The starting design is a helical minibinder of 93 residues, set against a putative SegE-like GIY-YIG endonuclease from the Caudoviricetes, or possibly one domain of it.

Target sequence: MWLYQNKEIKELTDMPESTFGFIYEVTHLPTGRKYLGRKQLISVTKKALGKKELALITDKRASKKKTVIKETDWKTYYGSHPEIKQQIKDKKHLEFTREILMFVPTKKQLTYFEDKYLYMKGVIEPDSIYYNDNISGRFFKKDFYDKTA

Starting binder sequence: SEADRLIDLLEKKAIRKLGAKHKGMRRLLLRILDGIRRDFRQKKINLREFLELAVMVDSSVDAIASGGDDEEEEEEDEEIDEAYERLLREAAQ

This is the structural model for those sequences.
């Protein structure tokens, strides 16, 4: 279950109306390790037009695809880290907690605040408890450790 | 107007097909429809743009109602189809 300030978030109407996505923290209870990430509430996809919809096209050069908006899998999502994904595939859901840290109204703010939290928590620094191994694909946890002899 | 009628029909479709499980997405799509109606009345979008956005909302309602992984769909609404046809004839003139 997603929690925000100790309150359950079960559906879109539990969030501020303008919310585009949220910054979250997943905790693995047995180890205390954490994963910091972001999640969008909606996805935008293109689908092929059906026969009836194609008949509505007056311009033969117009796109033969339609835009479709859907709710993402945020309710069942545990983060993108491979190790966490494997543990969820192995049905270890009860070993994790999921906390929303903040709601954001735009995609740009989602990117900005994810990075801000990653830096603030020092996720790639030595002795970090975070699963995260990079920030923005530019700074890596391995860059802060000595190579083994 | 026929544009207003199409928006009214799509609002009814969204309410009919998107129940309690989808009330958040229903609210979002209804707000989008209000914006489309307003922008068309204010001449901020033309009839072709209006129809493209209407199709987007219509298709999104169907996709959300079917659980997102629909390979086939045969939901039909004759009133909505009529509104599309009349607007297309209007645009061709």
């Amino acid at each position: 279950m997603w929690l925000y300030q100790n309150k359950e978030i079960k559906e879109l109407t539990d969030m501020p109306e303008s919310t585009f996505g949220f910054i979250y923290e997943v905790t693995h209870l047995p180890t205390g390790r954490k994963y910091l990430g972001r999640k969008q509430l909606i996805s935008v996809t293109k689908k092929a037009l059906g026969k009836k919809e194609l008949a509505l096209i007056t311009d033969k050069r117009a796109s033969k695809k339609k835009t479709v908006i859907k709710e993402t899998d945020w309710k069942t999502y545990y983060g993108s880290h491979p190790e966490i994904k494997q543990q969820i595939k192995d049905k270890k859901h009860l070993e994790f907690t999921r906390e929303i840290l903040m709601f954001v109204p735009t995609k740009k703010q989602l990117t900005y605040f994810e990075d801000k939290y990653l830096y603030m928590k020092g996720v790639i620094e030595p002795d970090s408890i975070y699963y995260n191994d990079n920030i923005s694909g530019r700074f890596f946890k391995k860059d802060f450790y000595d190579k083994t002899a | 107007s026929e544009a207003d009628r199409l928006i009214d029909l799509l609002e009814k479709k969204a309410i009919r097909k998107l129940g309690a499980k989808h009330k958040g997405m229903r609210r979002l799509l209804l707000r989008i429809l209000d914006g489309i109606r307003r922008d068309f009345r204010q001449k901020k979008i033309n009839l072709r743009e209006f129809l493209e956005l209407a199709v987007m909302v219509d298709s999104s309602v169907d996709a959300i109602a079917s659980g997102g992984d629909d390979e086939e769909e045969e939901e039909e609404d004759e009133e909505i189809d009529e509104a599309y046809e009349r607007l297309l004839r209007e645009a061709a003139q």

Every structure and binding effect described here, however plausible, is computed rather than measured.

On the binder's second helix, M25 nestles among target L12, I42, K70 and E71, with binder L28 also against I42. Binder K23 and R31 form salt bridges with target E11 and E17, and binder R27 rests on target T13. The binder's third helix meets a target strand, placing M56 on T67, S59 on K66 and S60 at the backbone of I69. Farther along, binder D70 pairs with target K47, and binder L88 touches target L56. Each step mutates the binder and is judged against the incumbent, the best design so far.

The first step combines R27L and S60F. The arginine lies against target T13, and the serine hydrogen-bonds to the backbone of target I69. The predicted binding outlook is negative, and the incumbent stays. The variant cannot be placed with confidence. Losing the serine's hydroxyl and adding a ring in its place could be costly, but so could losing the arginine, and the step does not separate them.

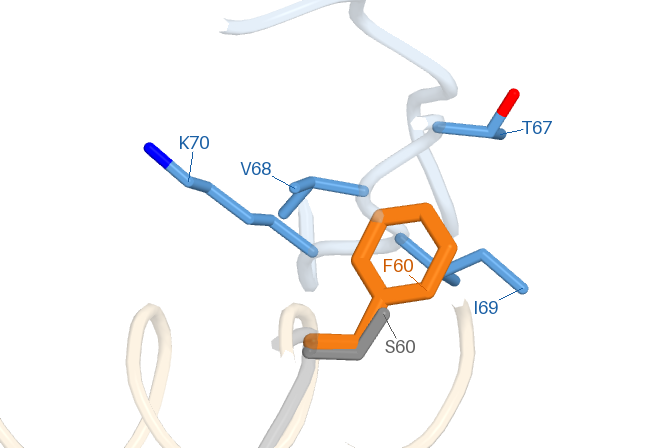
S60F near target T67, V68, I69 and K70, with the variant laid onto the earlier pose, the old side chain gray, the new one orange and target residues blue. Each close-up shows one of several predicted models, with close polar atoms joined by dashes; the description keeps to bonds found in a majority of the models.

Next comes A63Y, in the third helix, where the alanine only grazes target V68 and K70. With this mutation, the modelled association seems to hold, and the incumbent is unchanged. The tyrosine packs against both residues and target K47, while binder E74 comes near the like-charged target E53. That repulsion may offset the added packing.

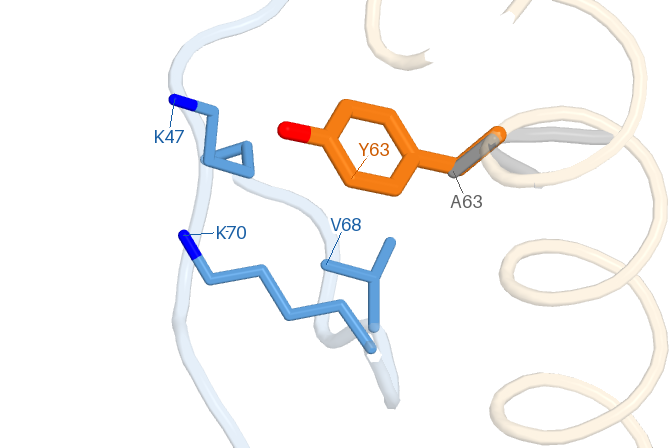
A63Y with target K47, V68 and K70, the old binder laid onto the new pose.

L28M changes the leucine that leans on target I42. Per the model, binding moves neither up nor down, so the leucine remains. No reliable pose emerges, though a similarly sized hydrophobic side chain is a plausible substitute.

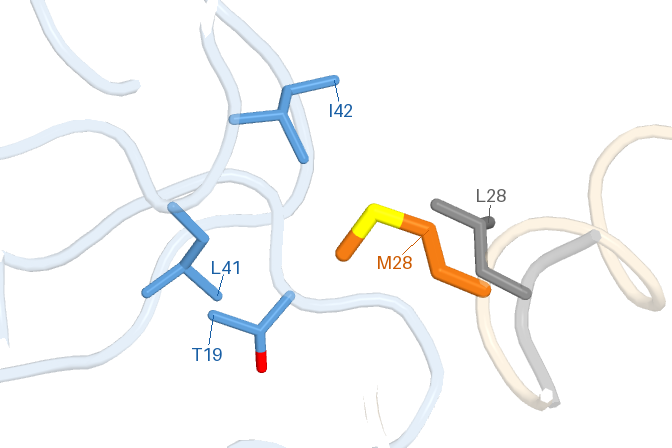
L28M beside target T19, L41 and I42.

D70T replaces the loop aspartate that pairs with target K47. The resulting binder is predicted to be about as tight as the incumbent and is not adopted. The threonine finds no lasting contact, but binder R48 gains a salt bridge with target D59. Either one pairing compensates for the other, or the original contributes little.

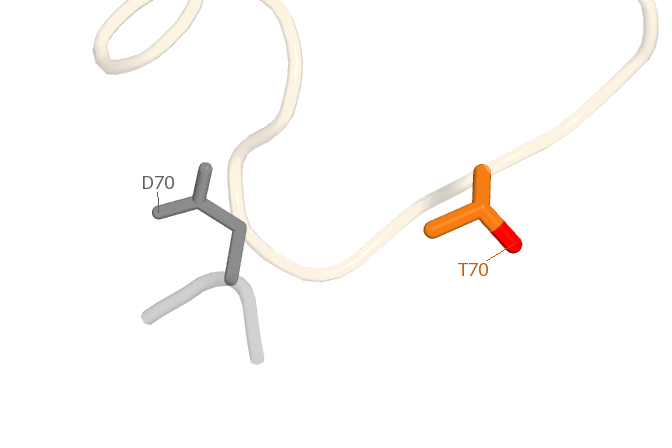
D70T, with the old binder laid onto the new pose and no target residue close enough to draw.

The next step makes M56L and S60A together. The methionine rests on target T67, and the serine bonds to the backbone of target I69. The computed outlook is unfavorable, and both are dropped. The pose is uncertain. Both variants lacking S60 fare worse, which suggests its hydroxyl matters, but each carries another mutation that could be responsible.

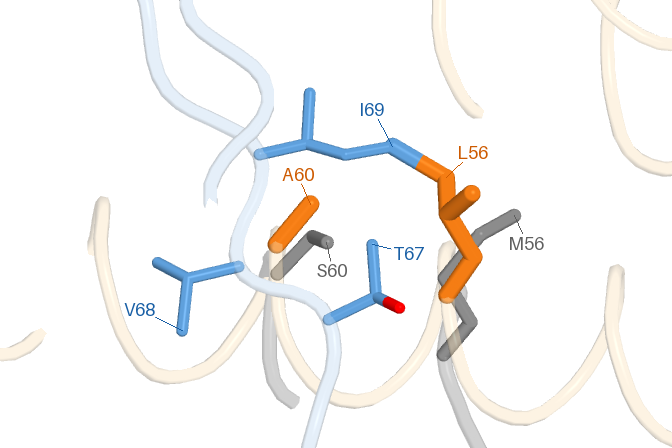
M56L and S60A along target T67, V68 and I69.

A63S returns to the alanine that skims target V68 and K70. The predicted association seems unchanged, and the incumbent stands. There is no dependable pose to inspect. With alanine, serine and tyrosine faring alike, this position appears permissive.

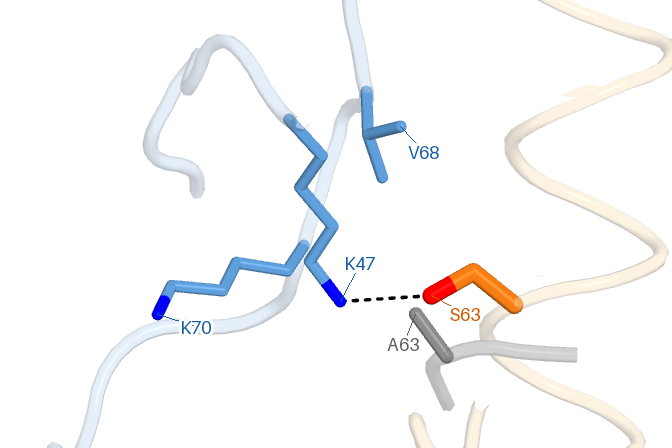
A63S near target K47, V68 and K70.

M25L alters the methionine lodged among target L12, I42, K70 and E71. Modelled binding moves downward, so the methionine stays. The leucine variant has no convincing placement. One inference is that this site suits a long, flexible chain better than a shorter, branched one.

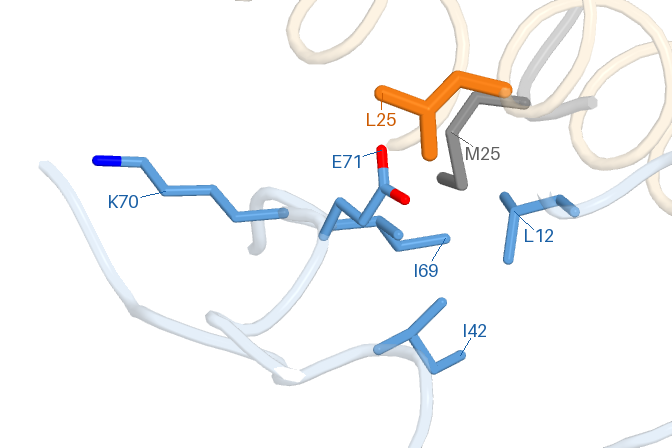
M25L amid target L12, I42, I69, K70 and E71.

K23P and L88A arrive together. The lysine packs on target E11 and T13 and forms a salt bridge with E11, while the leucine, in the fourth helix, touches target L56. This binder is predicted to be far tighter than the incumbent and replaces it. The proline merely brushes T13, and the alanine still meets L56. Binder V55 now packs on target E53 and K66, and binder E74 again approaches E53.

The gain comes despite a lost salt bridge and a like-charge encounter. Proline may steady the start of the second helix, or the smaller alanine may let the binder settle closer. Neither mutation is tested alone, so the credit belongs to the pair.

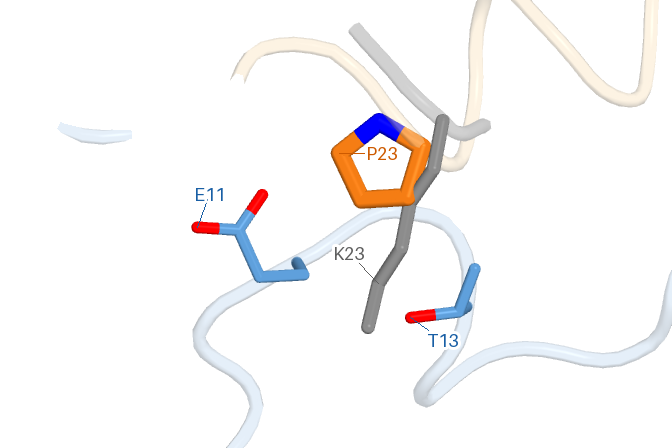
K23P beside target E11 and T13.

R27D reverses a charge. In the new incumbent, the arginine hydrogen-bonds to the backbone of target L12 and packs on target T13 and E17. The predicted outlook is negative, and the mutation is discarded. The aspartate scarcely reaches T13, and binder S60 loses its packing on target I69. A short, acidic side chain probably suits the neighborhood of E17 poorly.

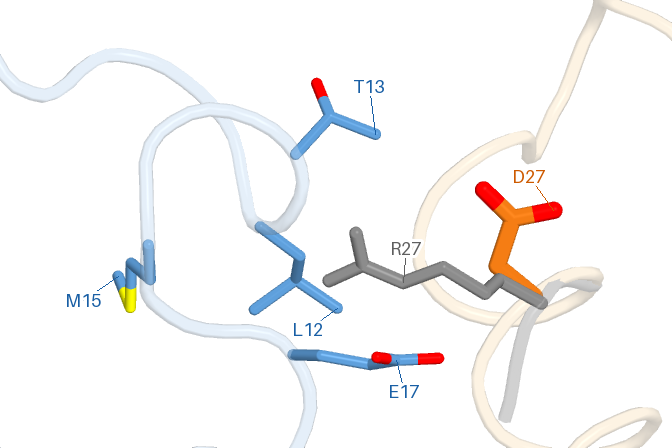
R27D with target L12, T13, M15 and E17.

R27H replaces the same arginine, with its contacts to target L12, T13 and E17. The modelled association seems to hold, and the arginine is retained. Histidine keeps only the packing on T13. The backbone bond thus looks dispensable, and the aspartate's penalty more likely reflects its charge or its poor contact with T13.

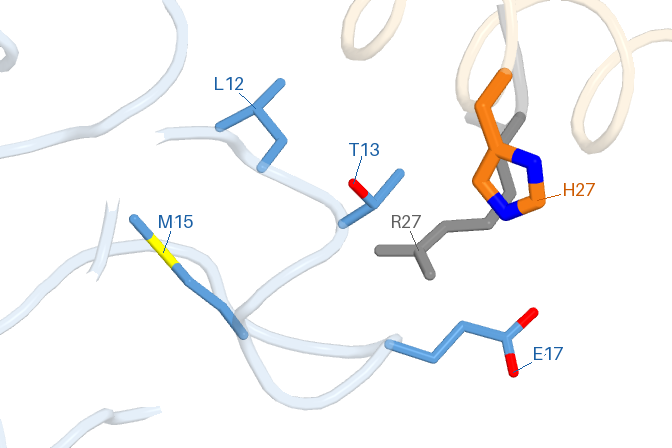
R27H with target L12, T13, M15 and E17.

R48N changes a third-helix arginine that only brushes target T58 and D59 in the incumbent. Per the model, binding moves upward, and this variant becomes the incumbent. The asparagine hydrogen-bonds to T58. A short amide probably fits this target loop better than a long, mobile side chain, and has less freedom to lose on binding.

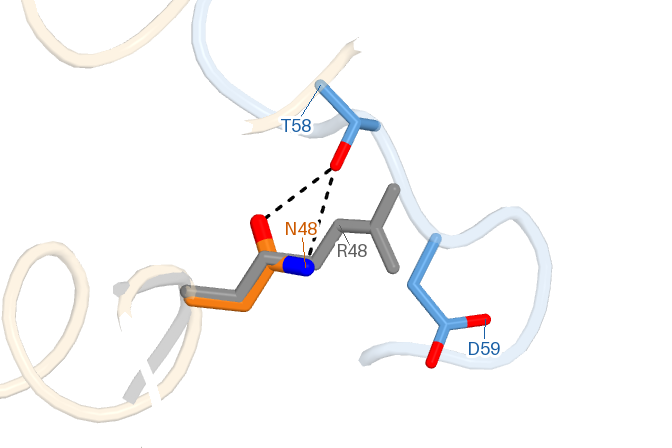
R48N next to target T58 and D59.

L28V shortens the leucine on target I42. The result is a looser binder in the prediction and is set aside. Valine still touches I42, and binder R27 and R31 gain hydrogen bonds to the backbone of target M15 and E17, respectively, so the contacts do not explain the decline. Valine's shorter reach or weaker preference for helices might, since the tolerated methionine has neither drawback.

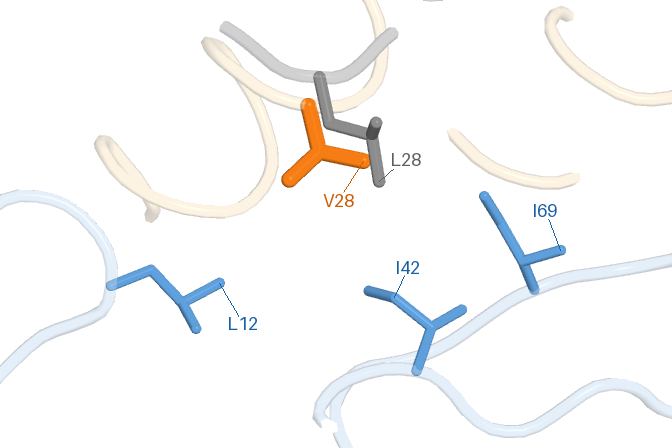
L28V among target L12, I42 and I69.

D69W swaps a loop aspartate that is in faint contact with target K47. The computed outlook is unfavorable, and the incumbent stays. The tryptophan has no stable partner, although binder R31 gains a bond to the backbone of target E17. The cause is unclear, but exchanging a charge near K47 for an exposed hydrophobic ring may contribute.

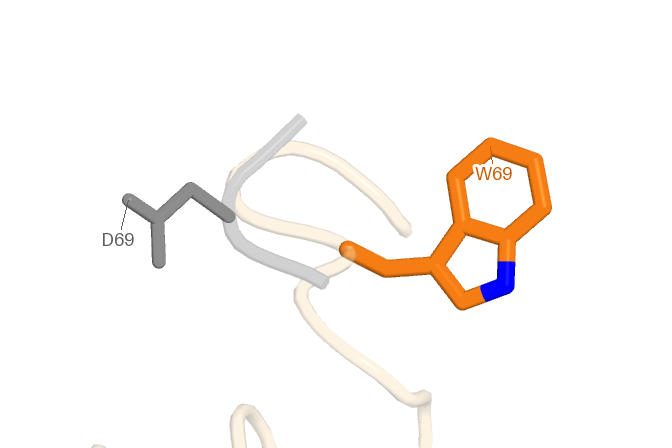
D69W, with the old binder laid onto the new pose and no target residue near enough to show.

M25I is paired with E72A. The methionine packs on target L12, I42, K70 and E71, while the loop glutamate has no regular contact. The predicted association deteriorates sharply, and neither mutation is kept. Isoleucine retains K70 and E71 but loses L12 and I42, and the alanine stays unengaged. Target I69 loses binder L29 and gains binder M56. Poor reach into the hydrophobic site would fit the M25L result too, though a share for E72A cannot be excluded.

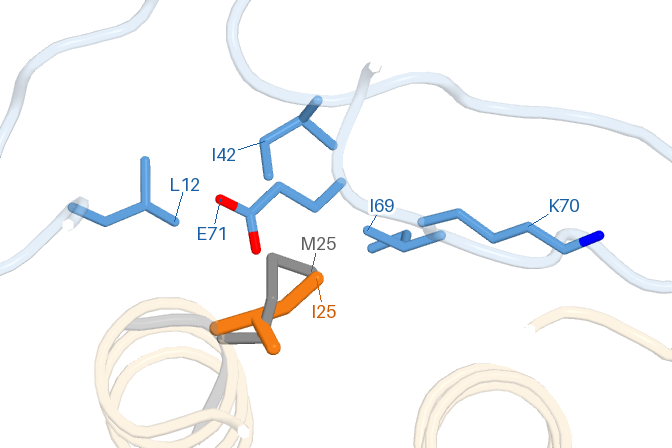
M25I amid target L12, I42, I69, K70 and E71.

E52M replaces a third-helix glutamate with no steady partner on the target. Modelled binding moves upward, and the variant takes over as incumbent. The methionine packs on target L49, probably supplying a hydrophobic contact that the charged glutamate cannot.

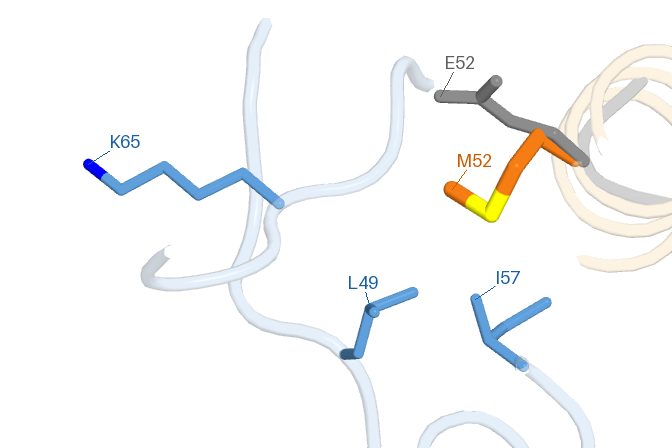
E52M near target L49, I57 and K65.

This last incumbent is the best design overall, carrying K23P, L88A, R48N and E52M. It is predicted to bind far better than the start, with a confidently modelled interface.

Final binder sequence: SEADRLIDLLEKKAIRKLGAKHPGMRRLLLRILDGIRRDFRQKKINLNEFLMLAVMVDSSVDAIASGGDDEEEEEEDEEIDEAYERLAREAAQ

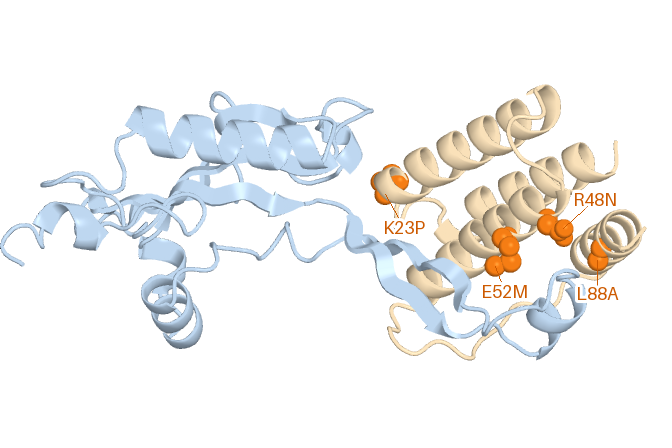
The whole final complex, with the target pale blue, the binder pale orange and side chains that differ from the start as orange spheres.

For this target, the predictions favor a hydrophobic center, with binder M25 reaching target L12, I42 and I69, flanked by binder L28 on I42 and L29 on I69. Position 25 prefers methionine to the branched alternatives tried, and position 28 accepts leucine or methionine. Near target T13 and E17, arginine or histidine serves at binder position 27, while binder R31 supplies a salt bridge.

Along the target strand from K66 to K70, the favored design keeps binder V55, M56, S59, S60 and I64, with the serines providing hydrogen bonds, though none of these is tested alone. The predictions also favor a short amide at binder position 48 for target T58, methionine at 52 for target L49, and P23 together with A88. Binder Y84 joins A88 on target L56, and binder E76 and D81 pair with target K52.

They disfavor aspartate at binder position 27, valine at 28, tryptophan at 69 and, more tentatively, the loss of S60. Extra bulk at binder position 63 brings no predicted benefit, and the starting salt bridges from binder K23 and D70 appear expendable.